# Mutating a nanobody against an Spx/MgsR family transcriptional regulator

Target, the Spx/MgsR family regulator from Limosilactobacillus: MILLYISVNSSSCRKARLWFNDHHISFTEHNVTSEGISRKQLLRIMGKTVNGTSDILCTRSNAYKSLKIRVNNLSFNDFVSLICRIPELLKTPIILTNDSIQIGFNQDEIRSFIPHNIRAEEIMDLERKSVV

Starting nanobody, numbered sequentially along its chain: QVQLVESGGGLVQAGGSLRLSCAASGRTDDIFAMGWFRQAPGKEREFVAVVYWESGSTDYAHSVKGRFTISRDNAKNTVYLQMNSLKPEDTAVYYCAVTSFGPDPSLEQYWGQGTQVTVSS

This is the structural model for those sequences.
Amino acid sequence: MILLYISVNSSSCRKARLWFNDHHISFTEHNVTSEGISRKQLLRIMGKTVNGTSDILCTRSNAYKSLKIRVNNLSFNDFVSLICRIPELLKTPIILTNDSIQIGFNQDEIRSFIPHNIRAEEIMDLERKSVV
Amino acid sequence: QVQLVESGGGLVQAGGSLRLSCAASGRTDDIFAMGWFRQAPGKEREFVAVVYWESGSTDYAHSVKGRFTISRDNAKNTVYLQMNSLKPEDTAVYYCAVTSFGPDPSLEQYWGQGTQVTVSS
């Protein structure tokens, strides 16, 4: 199951949605702008990141620029509480499976979500075409 | 809106102690953090200490670490600053500040009127 966390008015989120649709890959969409994000959802996301808070924080957002606090000094629990109350601080899209996470849209990296059986068939097609 | 009332300032000799209090009233159910800033004559306002309301985690300016302790009473919506081993350079107007979640998904900041702390040599 692929979970796609998105925000409104994001070109990157639109690109990710179109890419999965174009490749006929099923996903469940969660709009953080309209639905927010729960503590449980955020903990699952952060547990799959390399650098935790810095990987998911949208520092270019107006919400971030309007903050009156120093985010770098926040404890984990305080950071999670902040994001849950101000979801615009969360980078989107976030593409989540049981085994992996990708934050943002990258056309090369997103290919890792193509099912293995489709990849194997693509490889066998290439092998057949290259043999005399 | 949040209203802040500081108390506990005054005159003290170097090496002495003071305890500041700041009570929040009004819309107090969404406090994220409360803390203290100070402004000495002719200087810019500087951060002193903060306590994060849910977790109780604290942070301090380097110049006051080990001498000042911030604490909170969530039931009274009150923050305290215990100031020990006071130095003349701690002389300033001390301002309480609160950062709270507003009705928009944002943080809003409110300030007290300040309380004078004077440390004589």
């Amino acid at each position: 199951m692929i979970l796609l966390y998105i925000s409104v008015n994001s070109s990157s989120c639109r690109k990710a949605r179109l890419w999965f649709n174009d490749h006929h890959i099923s996903f469940t969409e969660h709009n953080v702008t309209s639905e927010g994000i729960s503590r449980k959802q955020l903990l699952r996301i952060m547990g799959k990141t390399v650098n935790g808070t810095s990987d998911i924080l949208c520092t270019r957002s107006n919400a971030y620029k309007s903050l009156k606090i120093r985010v770098n000094n926040l404890s984990f629990n305080d950071f999670v509480s902040l994001i849950c109350r101000i979801p615009e601080l969360l980078k989107t899209p976030i593409i989540l499976t049981n085994d992996s996470i990708q934050i943002g849209f990258n056309q090369d990296e997103i290919r890792s979500f193509i099912p293995h059986n489709i990849r194997a068939e693509e490889i066998m097609d290439l092998e057949r075409k290259s043999v005399v | 809106q949040v209203q802040l009332v500081e108390s506990g300032g005054g005159l003290v000799q170097a090496g002495g102690s003071l305890r500041l209090s700041c009570a929040a009233s009004g819309r107090t159910d969404d406090i994220f953090a409360m803390g203290w800033f100070r402004q000495a004559p002719g200087k810019e306002r500087e951060f002193v200490a903060v306590v994060y309301w849910e977790s109780g985690s604290t942070d301090y300016a380097h110049s006051v670490k080990g001498r000042f302790t911030i604490s909170r009473d969530n039931a009274k919506n009150t923050v305290y600053l215990q100031m020990n081993s006071l130095k003349p350079e701690d002389t300033a107007v001390y301002y309480c500040a609160v950062t709270s979640f507003g009705p928009d998904p944002s943080l809003e900041q409110y300030w007290g009127q300040g309380t004078q702390v004077t440390v004589s040599s």

All structures and effects on binding described here are computed predictions, not measurements.

## Trial 1: F32Y + F101H

The binder's F32, in CDR1, packs against target I69, L74 and L82, and its F101, in CDR3, against target L82, R85 and I86. What does F32→Y + F101→H do?

The modelled interface deteriorates sharply, and no reliable pose emerges. Polar groups may suit this largely hydrophobic surface poorly, though either mutation could be responsible.

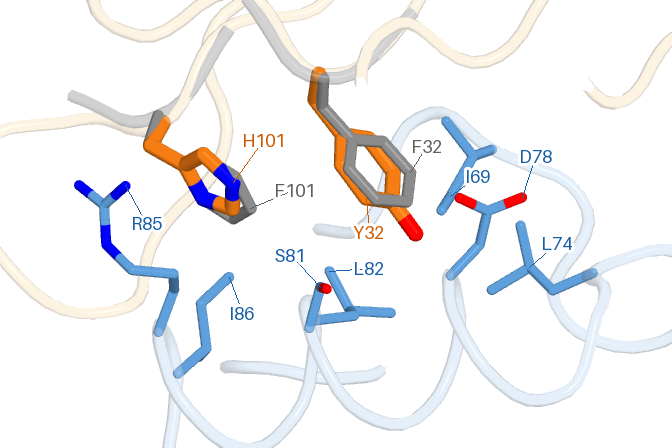
F32→Y + F101→H overlaid on the earlier pose near target I69, L82 and I86, with old side chains gray, new ones orange and target residues blue. Throughout, dashed lines are the polar contacts of just the one model drawn; some don't hold up in repeat predictions, and the text doesn't count them.

## Trial 2: F32Y + E54R

In CDR2, the binder's E54 hydrogen-bonds to target S81. How does F32→Y + E54→R fare, pairing a charge reversal with a change at the hydrophobic contact?

It comes out far behind in the prediction, again without a dependable pose. F32→Y is a suspect, being common to both trials, but it is not isolated.

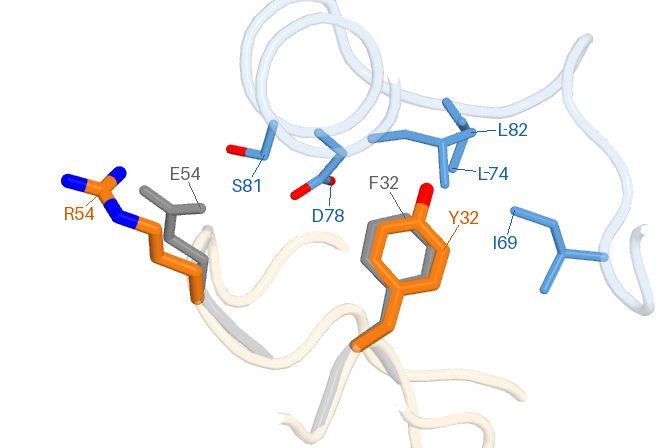
F32→Y + E54→R overlaid on the earlier pose near target I69, L74, S81 and L82.

## Trial 3: D59S + P105R

The binder's D59 (CDR2) packs against and hydrogen-bonds to target N73, while its P105 (CDR3) rests on target I86. What follows from D59→S + P105→R?

The modelled interface improves, and this becomes the working design. S59 only grazes N73, but R105 forms a salt bridge with target E88 and a hydrogen bond to the backbone of target T33. Arginine's reach and charge plausibly explain the gain, although the mutations arrive together.

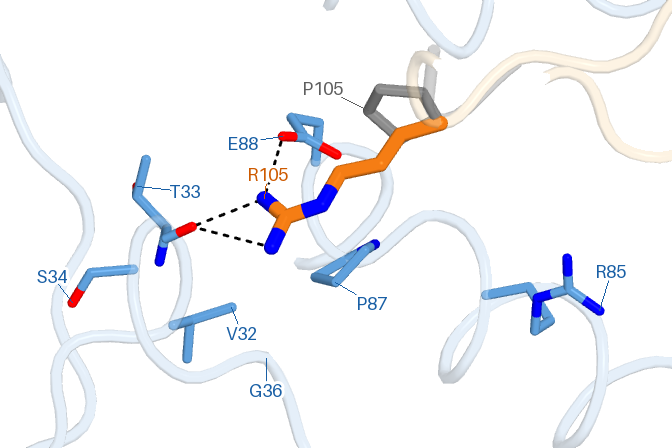
P105→R with target T33, R85, P87 and E88.

## Trial 4: Q109E

The binder's Q109, in CDR3, lies against target K68. How does Q109→E compare?

It falls far behind in the prediction. E109 still packs against K68 but forms no salt bridge, and binder T99 loses contact with target I69. The new charge may unsettle the loop without gaining a pairing in return.

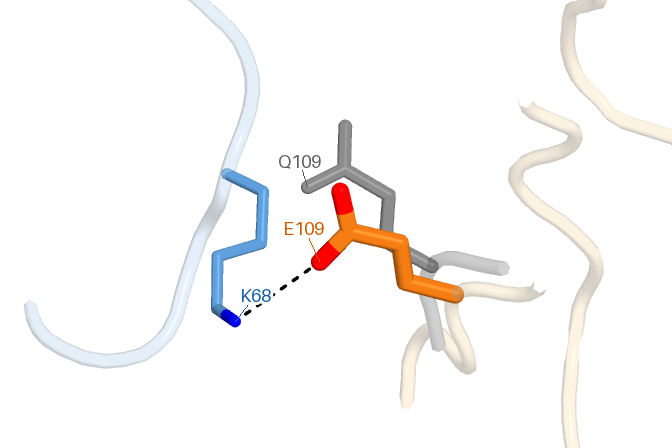
Q109→E beside target K68.

## Trial 5: S55N + S59D + F101H

The binder's S55 (CDR2) hydrogen-bonds to target D78, its S59 brushes target N73, and its F101 covers target L82, R85 and I86. What happens with S55→N + S59→D + F101→H?

The modelled interface deteriorates greatly, leaving no trustworthy pose. The starting design accommodates D59, so suspicion falls more on the other mutations, particularly the recurring F101→H.

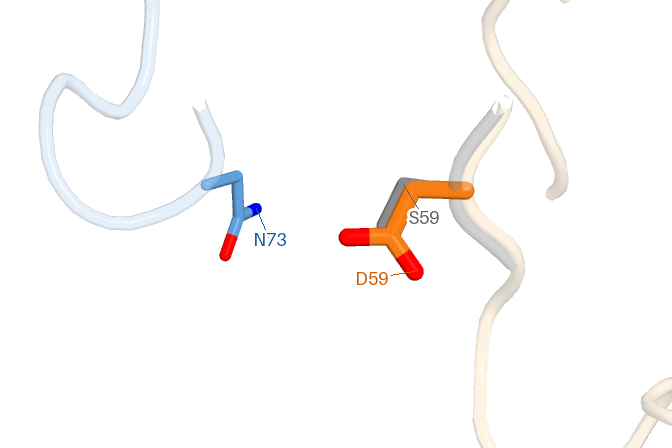
S59→D overlaid on the earlier pose beside target N73.

## Trial 6: F32W

The binder's F32 sits against target I69, L74 and L82. What is the effect of a larger ring, F32→W?

The variant comes out far behind, and the prediction cannot place it with confidence. Together with the tyrosine variants, this suggests a snug site with little room beyond phenylalanine.

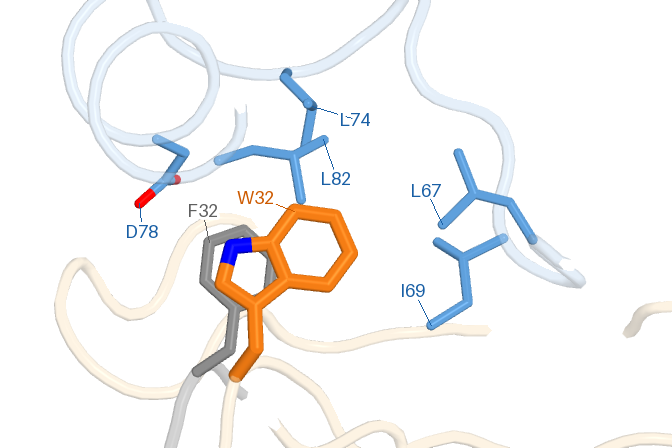
F32→W with target L67, I69, L74, D78 and L82.

## Trial 7: D30R

In CDR1, the binder's D30 forms a salt bridge with target R85. What does D30→R change?

The modelled interface deteriorates, though less than in the earlier setbacks. R30 makes no lasting target contact, probably because an attraction to R85 has become a repulsion.

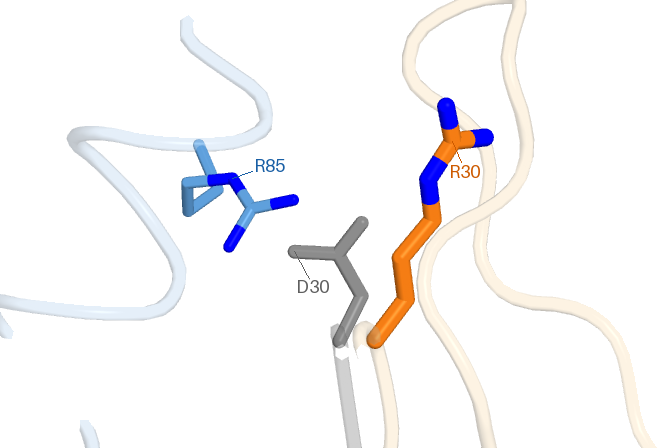
D30→R beside target R85.

## Trial 8: S57P + S59G + S106G

These binder serines touch the target only lightly: S57 (CDR2) at S75 and D78, S59 at N73, and S106 (CDR3) at I86. Where does S57→P + S59→G + S106→G land?

It lands far behind in the prediction, with no settled pose. Such faint contacts do not explain the drop. Proline restricts the backbone and glycine loosens it, so the loops may change shape.

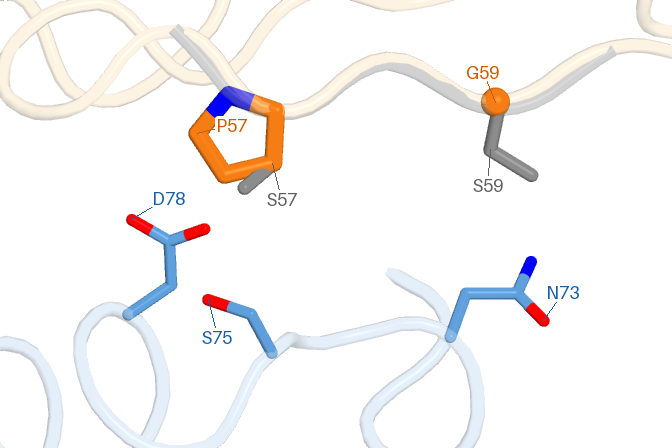
S57→P + S59→G overlaid on the earlier pose near target N73, S75 and D78.

## Trial 9: S55F

The binder's small, polar S55 hydrogen-bonds to target D78. How does S55→F fare?

It comes out ahead in the prediction and joins the working design. F55 packs against target N77, while binder S57 takes over hydrogen bonding to D78. The ring seems to add contact surface while its neighbour keeps the acid satisfied.

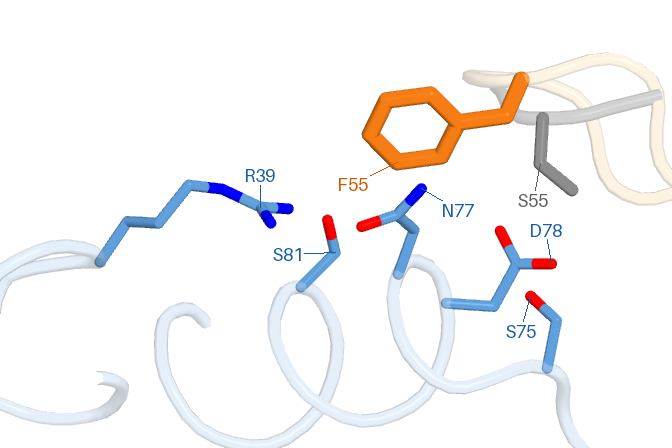
S55→F with target R39, N77, D78 and S81.

## Trial 10: R105Y + Q109M

The binder's R105 engages target E88 and the T33 backbone, and its Q109 meets target K68. What comes of R105→Y + Q109→M?

A large deterioration of the modelled interface follows. Y105 merely skims target R85, I86 and P87, and binder L107 (CDR3) loses a contact with I86. Since M109 still packs against K68, losing arginine's polar links is the likelier cause.

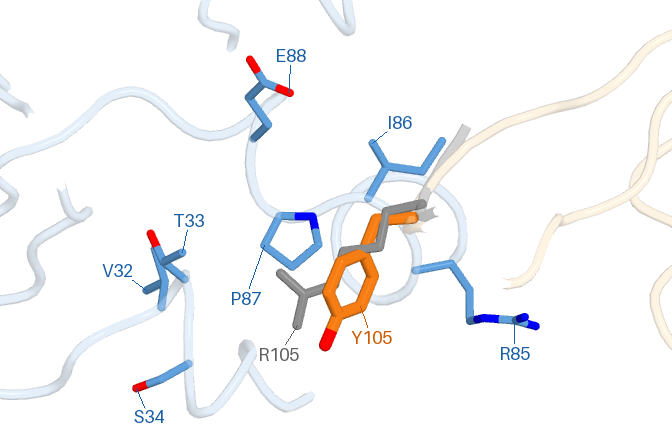
R105→Y with target T33, R85, I86, P87 and E88.

## Trial 11: F55Y + T99S + R105L

The binder's F55 rests on target N77, its T99 (CDR3) on target I69, and its R105 reaches target T33 and E88. How does F55→Y + T99→S + R105→L compare?

The variant trails far behind in the prediction and finds no convincing pose. Leucine cannot reproduce arginine's polar bonds, but the added hydroxyl at 55 or the missing methyl at 99 may also matter.

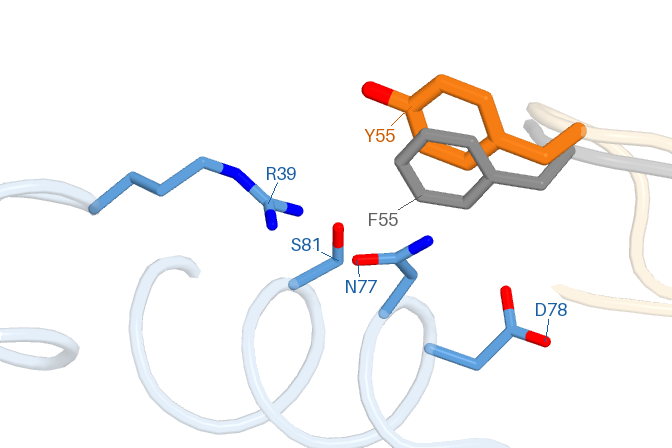
F55→Y overlaid on the earlier pose near target R39, N77, D78 and S81.

## Trial 12: S57R + T99Y + G102T

The binder's S57 hydrogen-bonds to target D78, its T99 touches target I69, and its G102 (CDR3) has no stable target contact. What does S57→R + T99→Y + G102→T bring?

The modelled interface improves, and all three mutations enter the working design. R57 hydrogen-bonds to the backbone of target N73, Y99 spans target K68 and I69, and T102 remains without a steady partner. The longer side chains may outweigh binder L107's lost packing against target L82 and I86, but no single mutation can be credited.

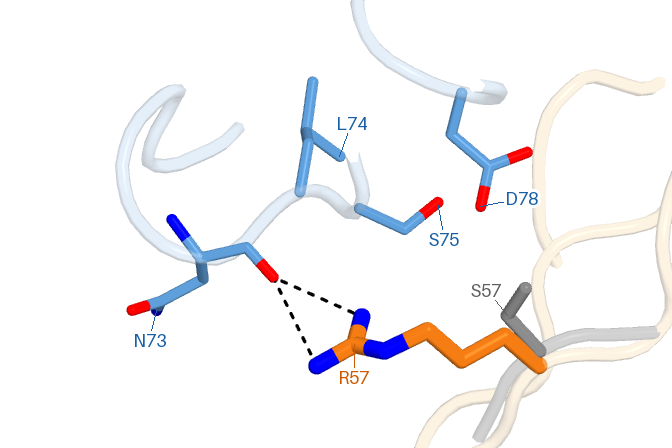
S57→R with target N73, L74, S75 and D78.

## Trial 13: F101Y + R105N

The binder's F101 packs against target L82, R85 and I86. Its R105 now touches target P87 as well as T33 and E88. What results from F101→Y + R105→N?

The pair comes out far behind, and the predicted pose is unreliable. Asparagine lacks arginine's length and charge, and tyrosine brings a hydroxyl to a mostly nonpolar patch. Either could account for the loss.

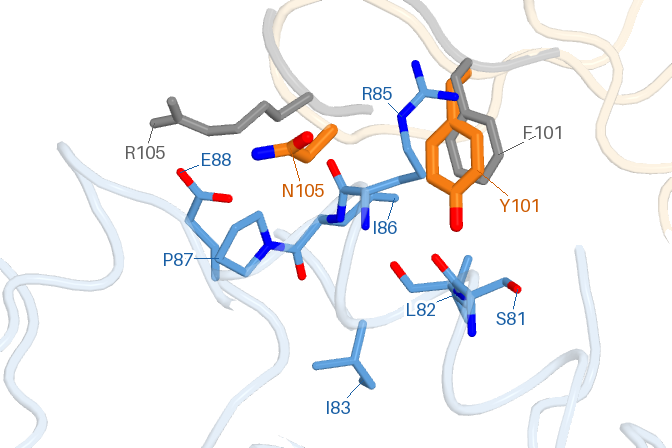
F101→Y + R105→N overlaid on the earlier pose near target L82, R85, I86 and E88.

## Trial 14: F55L

The binder's F55 lies against target N77. What happens when F55→L exchanges the ring for a branched side chain?

The modelled interface deteriorates steeply. L55 still meets N77, and although binder R105 loses target P87, salt bridges appear from binder E54 to target R39 and from binder R57 to target D78. These contacts do not explain the result, though a flat ring may simply fit better.

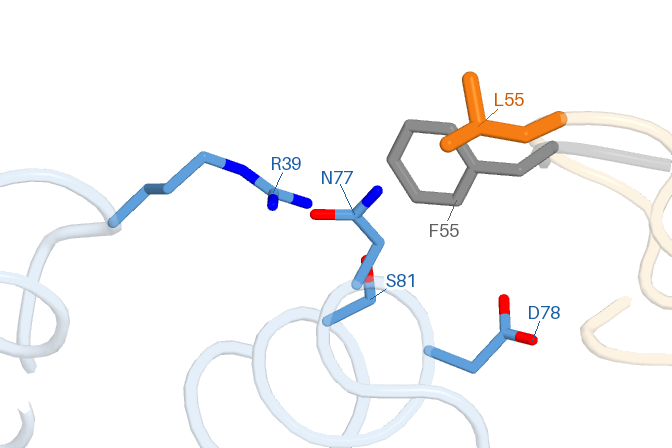
F55→L with target R39, N77, D78 and S81.

## Trial 15: R105G

The binder's R105 contacts target T33, P87 and E88. What is the effect of removing its side chain with R105→G?

The prediction puts it far behind, with no credible pose. This lone mutation supports arginine's importance, although glycine's flexibility may add to the cost of the lost contacts.

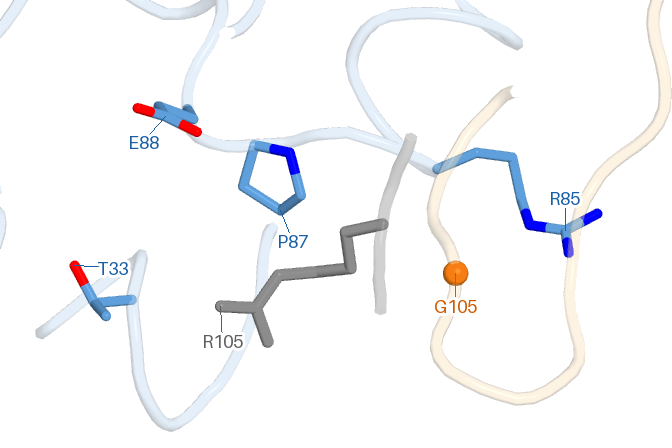
R105→G with target T33, R85, P87 and E88.

## Trial 16: Y52V

In CDR2, the binder's Y52 packs against target L74 and D78. How does Y52→V fare?

The modelled interface deteriorates substantially. V52 keeps D78 but loses L74, suggesting that valine is too short to cover this hydrophobic residue.

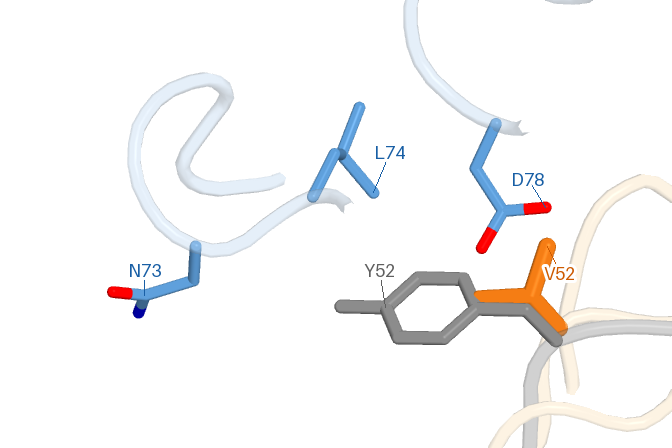
Y52→V with target N73, L74 and D78.

## What this target wants from a binder

The best design is the one from trial 12, carrying S55→F + S57→R + D59→S + T99→Y + G102→T + P105→R. It comes out far ahead of the start in the prediction, with a confidently modelled interface.

Final sequence: QVQLVESGGGLVQAGGSLRLSCAASGRTDDIFAMGWFRQAPGKEREFVAVVYWEFGRTSYAHSVKGRFTISRDNAKNTVYLQMNSLKPEDTAVYYCAVYSFTPDRSLEQYWGQGTQVTVSS

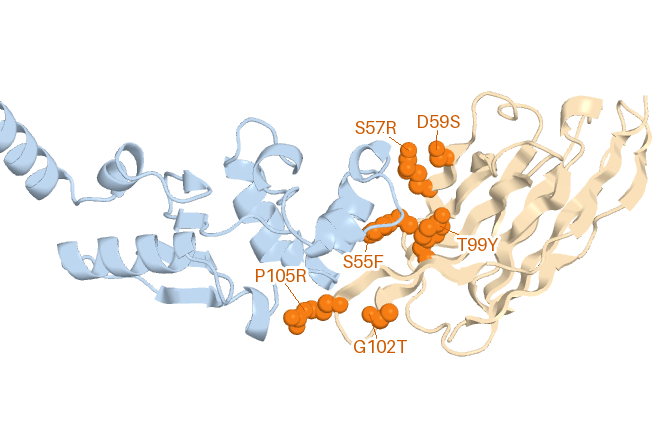
The final complex, with the target pale blue, the binder pale orange and side chains that differ from the start as orange spheres.

The predictions favor aromatic cover for the target's hydrophobic patch of L67, I69, L74, L82 and I86, supplied by binder F32, Y52, Y99 and F101 with help from L107. They also favor phenylalanine at binder position 55, against target N77.

Around that patch, they favor an acid at binder position 30 for target R85, arginine at 105 for target E88 and the T33 backbone, and glutamine at 109 beside target K68. Binder E54 and R57 add hydrogen bonds to target S81 and the N73 backbone, though neither is tested alone.

The predictions argue against enlarging binder F32, shrinking Y52 or F55, reversing the charge of D30, making Q109 acidic or giving up R105. More polar rings at 101, and proline or glycine at 57, 59 and 106, also fare poorly, but that evidence comes only from combined mutations.